Q: The target is the UPF0102 protein HMPREF0043_01988 from Actinomycetaceae: MSFTVPALSVDAGARELGEWGEEVAARLLTAHGYAVLARNWRCRHGELDIVASAPAASTVVGVEVKTRRKGGRVGAIEAVSPEKAARLRRLLAAWADEHDARCDRLRVDLLAITVDDAGECLVEHVEGLS

The starting binder is an antibody Fv: VH: EVQLQQSGPELVQPGASVKISCKTSGYTFTDDEMHWVKQSHGKSLEWIGGIDPEDGETSYKQSFKDKATLTVDKSSSTAYMELNSLTSEDSAVYYCATNYSLYWGQGTLVTVSA VL: DILLTQSPAILSVSPGERVSFSCRASQSVRFWLHWFQQRINGSPRLLIEYIYNLASGIPSRFSGSGSGTDFTLTINSVESEDIADYYCQQDRTDPITFGSGTKLEIK

Structure prediction before any mutation:
Amino acid sequence: MSFTVPALSVDAGARELGEWGEEVAARLLTAHGYAVLARNWRCRHGELDIVASAPAASTVVGVEVKTRRKGGRVGAIEAVSPEKAARLRRLLAAWADEHDARCDRLRVDLLAITVDDAGECLVEHVEGLS
Amino acid sequence: EVQLQQSGPELVQPGASVKISCKTSGYTFTDDEMHWVKQSHGKSLEWIGGIDPEDGETSYKQSFKDKATLTVDKSSSTAYMELNSLTSEDSAVYYCATNYSLYWGQGTLVTVSA
Amino acid sequence: DILLTQSPAILSVSPGERVSFSCRASQSVRFWLHWFQQRINGSPRLLIEYIYNLASGIPSRFSGSGSGTDFTLTINSVESEDIADYYCQQDRTDPITFGSGTKLEIK
Repeated sequence: MSFTVPALSVDAGARELGEWGEEVAARLLTAHGYAVLARNWRCRHGELDIVASAPAASTVVGVEVKTRRKGGRVGAIEAVSPEKAARLRRLLAAWADEHDARCDRLRVDLLAITVDDAGECLVEHVEGLS
Repeated sequence: EVQLQQSGPELVQPGASVKISCKTSGYTFTDDEMHWVKQSHGKSLEWIGGIDPEDGETSYKQSFKDKATLTVDKSSSTAYMELNSLTSEDSAVYYCATNYSLYWGQGTLVTVSA
Repeated sequence: DILLTQSPAILSVSPGERVSFSCRASQSVRFWLHWFQQRINGSPRLLIEYIYNLASGIPSRFSGSGSGTDFTLTINSVESEDIADYYCQQDRTDPITFGSGTKLEIK
């Protein structure tokens, strides 16, 4: 995967790591032909990390970004629970109504980012959360 | 495993009240809204209202505003619906459901004898 | 209130046939259209949410389509376990409303 990764402080805590991960996600989506429409959109019912238009015509995607450092417990980033996925789909439908989005489909994705001690990141993009 | 276990069937006289319970397990009770749905025999489903278990905030379909009262008990992870001033038109199966229908209770039959 | 009209009231088909259920809304519900199955003596069960999204554990023979005011649930090869009532539901506009249902019978 080729794009410019922003700098991350060795001492970055969870808040900084999360902000860094969202910036990585936005850059990666842009590099793959997505157009970012919103970041950290909030309403009374919750928040969407990224809203983007997919390269395929007429699909708007809500992207949940999960970031962790390698060196904690072994294993993949925890899957989005059914309850969280349902909330994200509702939030995306609300975003589409508020912005009068002209699209045929809505989709919710996960971008899972793992950064290791050497500063290398592994990104897994799960299209279409169930 | 997520479970919503409702209280058992009720046979009551007109004018009485009933309180139906919906005990939950297998998820964090305060993370999801709880909704209640009426199904009269041979008829479709009708939304009654919902409650946010975190702060107790409720919403009701207008026709149920004076009929139903929704409450929760966080300590027992239980939602309740009280129906007052019962008439034969209130005879139905009543369901609790979380997060707009991911999980449903088994239903509680209420029969109001004329 | 948004009225959801389902047609027909009863579908009677043979096992293995493709069947489609229609739901028509009195005004646009955009993406806020969901489908439920209810077997005899059972609770409603979410099949599809937001027009297209198959709920967890639902067989892939079920699919949804449509937009705006016209929606379709399809079973591409009906099985005997699919005997049930099927409901559409919208939650774009309060109050939440359900369609009148379509009963599926298997010959």

How does it sit?

A: Structures and outcomes here are all computed predictions, unconfirmed by experiment. Binder residues are marked HC (heavy chain) or LC (light chain), numbered sequentially along each; unmarked residues are the target's.

The Fv covers a helical stretch from Pro82 to Asp97. HC Tyr100, HC Leu102 and HC Tyr103 meet its early part, while LC Trp32 and LC Tyr50 lie around Arg90 and Ala93. LC Glu49 pairs with Arg89, and LC Arg30 and LC Arg92 with Asp97. LC Phe31 and LC Tyr52 reach the neighboring loop and strand, Cys103 to Leu106.

Q: Tighter or looser binding after LC R30N?

A: Tighter, by prediction. In CDR-L1, the arginine forms salt bridges with Asp97 and Asp100 and hydrogen-bonds to the Ala101 backbone. Asparagine concentrates on Asp97, packing and hydrogen-bonding there, while LC Asn53 gains a bond to the Leu106 backbone. A compact polar group may fit better than a long charged one. This becomes the baseline.

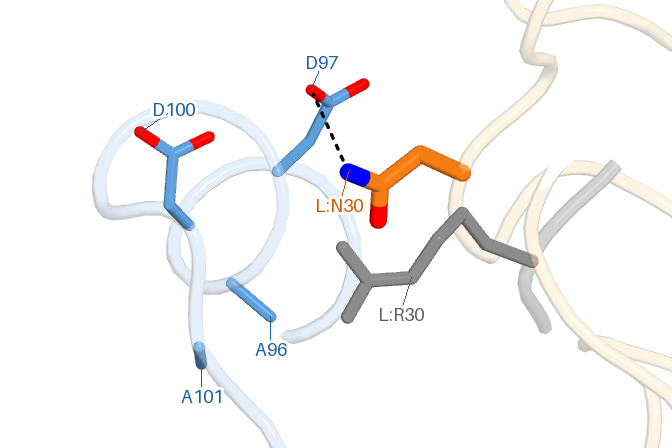
LC R30N near Ala96, Asp97, Asp100 and Ala101, with the old side chain gray, the new one orange and target residues blue. Here and below, any dashes link polar atoms that lie close in one sampled model; some don't hold up in repeat predictions, and the text doesn't count them.

Q: Where does LC W32K stand against that baseline?

A: Far behind in predicted binding. This CDR-L1 tryptophan rests on Arg90, Ala93 and Ala94 and hydrogen-bonds to Asp97. With lysine, no reliable bound arrangement emerges. Removing a broad ring and putting positive charge near Arg90 could both hurt.

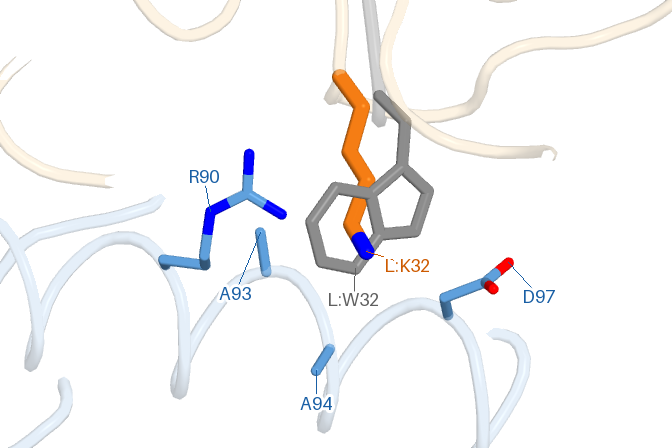
LC W32K beside Arg90, Ala93, Ala94 and Asp97.

Q: How would HC Y27T/E57R with LC F31R/Y50F affect engagement?

A: It is predicted to weaken sharply, with no dependable placement on the target. In the baseline, HC Tyr27 touches Glu83, LC Phe31 covers Ala96, Cys103 and Leu106, and LC Tyr50 lies on Arg89, Arg90 and Ala93. HC Glu57 has no consistent contact. Losing aromatic packing is a plausible cause, but no single change can be blamed.

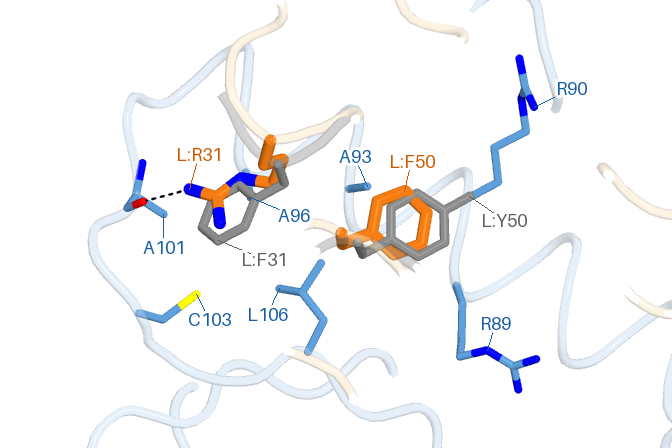
LC F31R/Y50F among Arg89, Arg90, Ala93, Ala96, Cys103 and Leu106.

Q: Is binding tighter or looser with LC W32N?

A: Looser, as modelled. Asparagine only grazes Ala93, apparently too small to cover the helix as tryptophan does. LC Tyr52 gains a bond to the Leu106 backbone, but LC Asn53 loses its own, and LC Asn30 and LC Tyr52 both lose packing.

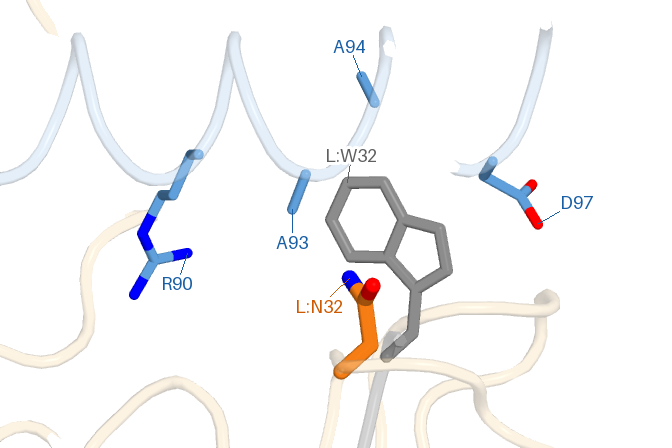
LC W32N facing Arg90, Ala93, Ala94 and Asp97.

Q: Where does LC F31K alone stand?

A: Behind the baseline in computed binding. Lysine trades the CDR-L1 ring's packing on Ala96, Cys103 and Leu106 for a hydrogen bond to the Cys103 backbone. That seems poor compensation on a largely nonpolar patch.

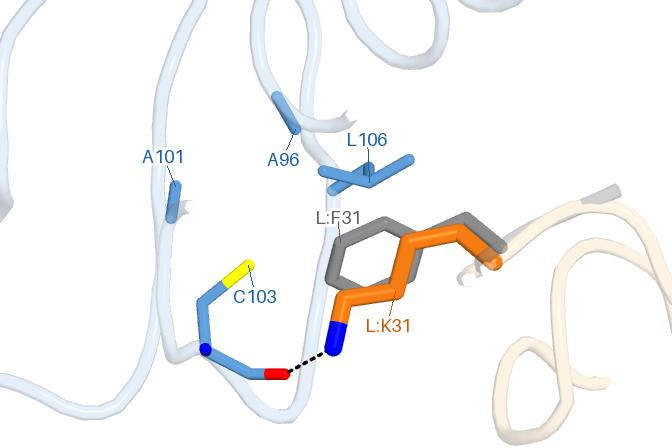
LC F31K near Ala96, Cys103 and Leu106.

Q: What does HC Y103D do to engagement?

A: It leaves predicted engagement about unchanged. In this baseline the CDR-H3 tyrosine only brushes Glu83, so there is probably little to lose. Aspartate finds no lasting contact, and LC Asn30 loses its hydrogen bond to Asp97. The baseline keeps tyrosine.

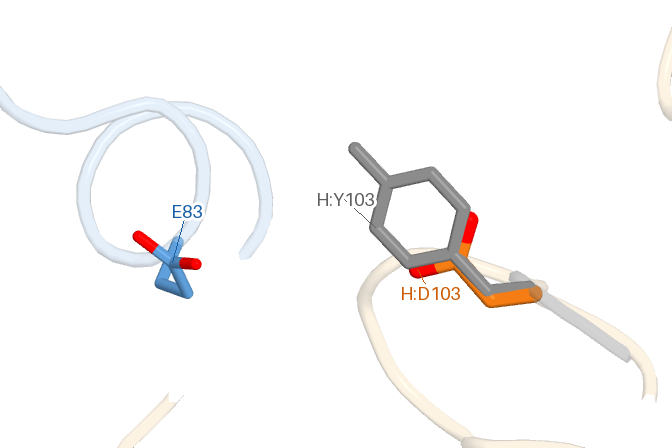
HC Y103D near Glu83.

Q: Tighter or looser after LC N30G?

A: Much looser, the prediction says. Glycine gives up asparagine's packing and hydrogen bond and hardly reaches Asp97. A new bond from LC Tyr52 to the Cys103 backbone does not compensate. The position seems to need a side chain that engages Asp97, and glycine may also make the loop floppier.

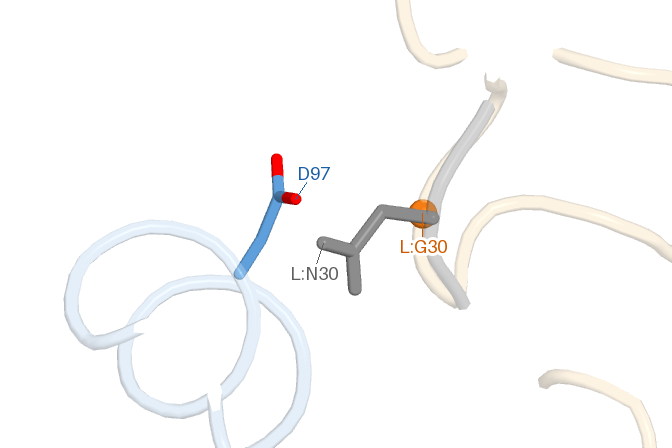
LC N30G beside Asp97.

Q: How does LC D91E compare with the baseline?

A: About level in predicted binding. Either acid at this CDR-L3 position forms a salt bridge with Arg90, whose flexible side chain can presumably accommodate the extra length. Aspartate stays.

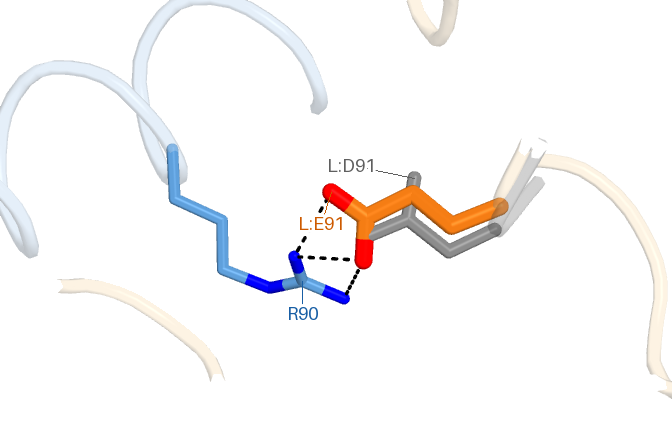
LC D91E beside Arg90.

Q: How would LC N53T alter engagement?

A: Hardly at all, as computed. In CDR-L2, asparagine's bond to the Leu106 backbone gives way to a glancing threonine contact with Ser130. That bond appears dispensable, though the baseline retains asparagine.

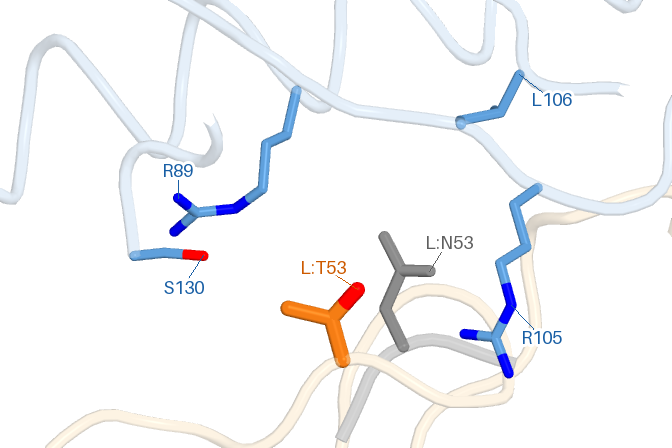
LC N53T near Arg89, Arg105, Leu106 and Ser130.

Q: Tighter or looser with LC E49R?

A: Far looser, by prediction. This framework glutamate forms a salt bridge with Arg89, and the arginine variant has no convincing bound position. Reversing the charge probably turns attraction into repulsion.

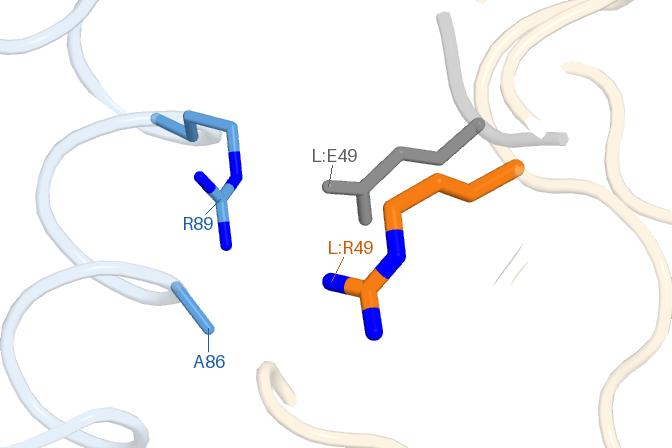
LC E49R near Ala86 and Arg89.

Q: Where does LC Y52S stand?

A: Ahead in modelled binding. The CDR-L2 tyrosine leans on Asp104, whereas serine hydrogen-bonds to Arg105. A small polar side chain may approach the strand more comfortably than a bulky ring. The change joins the baseline.

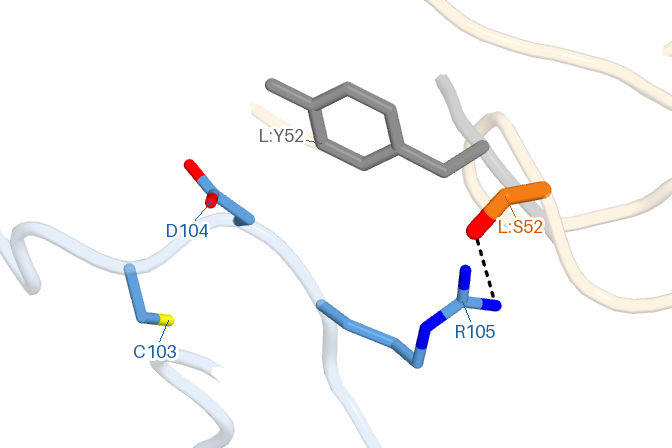
LC Y52S beside Cys103, Asp104 and Arg105.

Q: How would HC D31Q/L102Y with LC F31Y/Y50D affect engagement?

A: Predicted engagement drops steeply, leaving no trustworthy complex. Beforehand, HC Asp31 skims Arg87, HC Leu102 packs against Pro82 and Ala86, LC Phe31 spans Ala96 and Cys103 through Leu106, and LC Tyr50 covers Arg89, Arg90 and Ala93. Crowding from the new tyrosines or loss of the LC Tyr50 ring could be responsible, but this round cannot separate them.

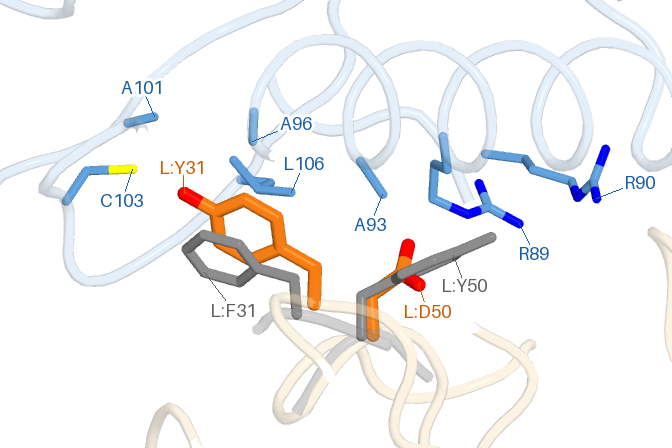
LC F31Y/Y50D, laid onto the earlier design's pose, near Arg89, Arg90, Ala93, Ala96, Cys103 and Leu106.

Q: Does LC R92K make binding tighter or looser?

A: Looser, as predicted. Both residues at this CDR-L3 position form a salt bridge with Asp97, so the contacts do not explain the difference. Arginine's forked, flat end may simply pair better with a carboxylate.

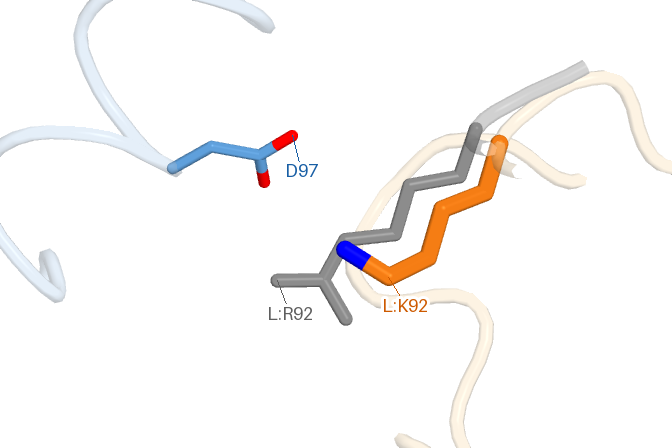
LC R92K beside Asp97.

Q: Where does LC W32F fall relative to the baseline?

A: Ahead in predicted binding. Phenylalanine keeps the packing on Arg90, Ala93 and Asp97, giving up Ala94 and the hydrogen bond to Asp97. Meanwhile, the LC Asp91 backbone gains a bond to Arg90. Taken with the lysine and asparagine results, this suggests an aromatic face matters more than hydrogen bonding here. The baseline takes phenylalanine.

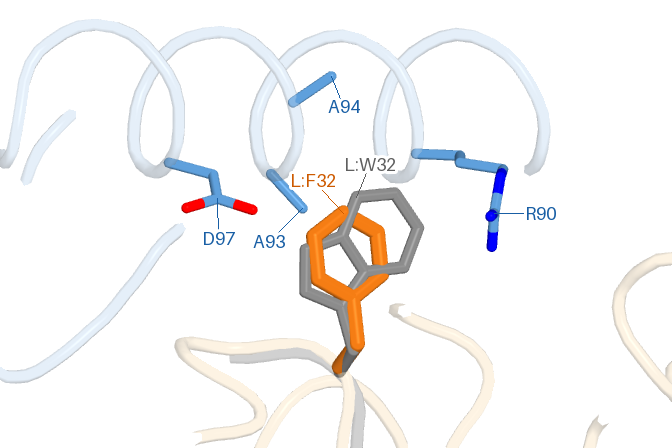
LC W32F against Arg90, Ala93, Ala94 and Asp97.

Q: What happens to engagement with HC D31G/D32F/N99V/S101F?

A: It strengthens in the prediction. Of the old residues, only HC Asp31 reaches the target, lightly, at Arg87. Now in CDR-H1, the HC Gly31 backbone hydrogen-bonds to Arg87, and HC Phe32 packs against Glu83 and Arg87. In CDR-H3, HC Val99 meets Glu83, HC Phe101 has no regular contact, and HC Leu102 leaves Ala86. Added packing on these long side chains may explain the gain, but the credit belongs to the group, which enters the baseline together.

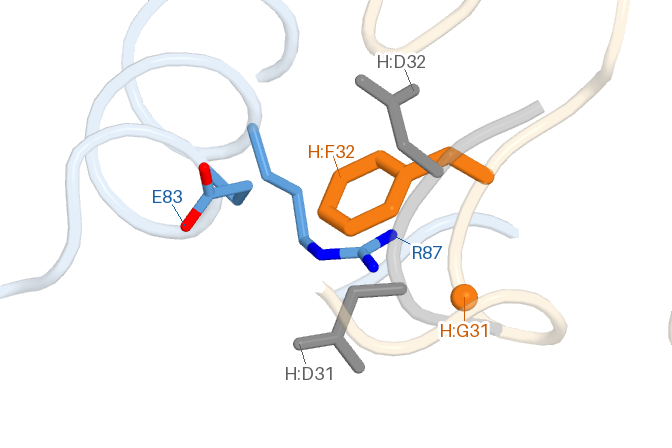
HC D31G/D32F near Glu83 and Arg87.

Q: Tighter or looser after HC Y100K?

A: Much looser, as computed. The CDR-H3 tyrosine lies across Ala86, Arg87 and Arg90. Lysine keeps only the Arg90 contact and brings its positive charge close to that arginine, so lost packing and repulsion probably combine. Tyrosine stays.

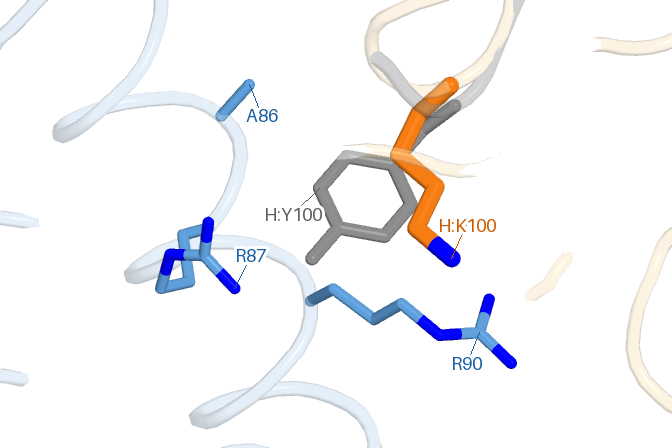
HC Y100K near Ala86, Arg87 and Arg90.

Q: Which design comes out best overall?

A: The one carrying HC D31G/D32F/N99V/S101F and LC R30N/W32F/Y52S. Its predicted binding is far better than the starting design's, and its interface is modelled with confidence.

Its sequence is: VH: EVQLQQSGPELVQPGASVKISCKTSGYTFTGFEMHWVKQSHGKSLEWIGGIDPEDGETSYKQSFKDKATLTVDKSSSTAYMELNSLTSEDSAVYYCATVYFLYWGQGTLVTVSA VL: DILLTQSPAILSVSPGERVSFSCRASQSVNFFLHWFQQRINGSPRLLIEYISNLASGIPSRFSGSGSGTDFTLTINSVESEDIADYYCQQDRTDPITFGSGTKLEIK

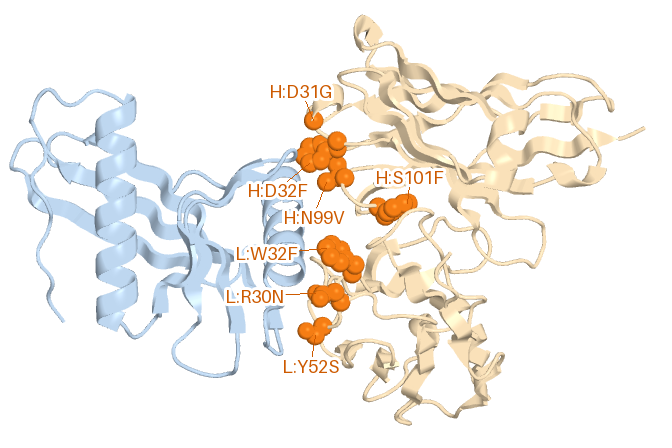
The final complex, with the target pale blue, the binder pale orange and side chains that differ from the start as orange spheres.

Q: What does this target want from a binder?

A: The predictions favor aromatic faces on the helical stretch and the patch beside it: HC Tyr100 across Ala86, Arg87 and Arg90, LC Phe32 over Arg90 and Ala93, and LC Phe31 on Ala96, Cys103 and Leu106. LC Tyr50 also covers the helix, and HC Gly31, HC Phe32 and HC Val99 extend contact around Glu83 and Arg87, though none of these is tested alone.

Around that packing, they favor matched polar partners: LC Glu49 for Arg89, either acid at LC position 91 for Arg90, LC Arg92 and LC Asn30 for Asp97, and a small LC Ser52 for Arg105. LC position 53 and HC position 103 tolerate the substitutions tried.

They disfavor positive charges facing Arg89 or Arg90, lysine in place of LC Phe31 or LC Arg92, a small polar residue at LC position 32, and glycine at LC position 30.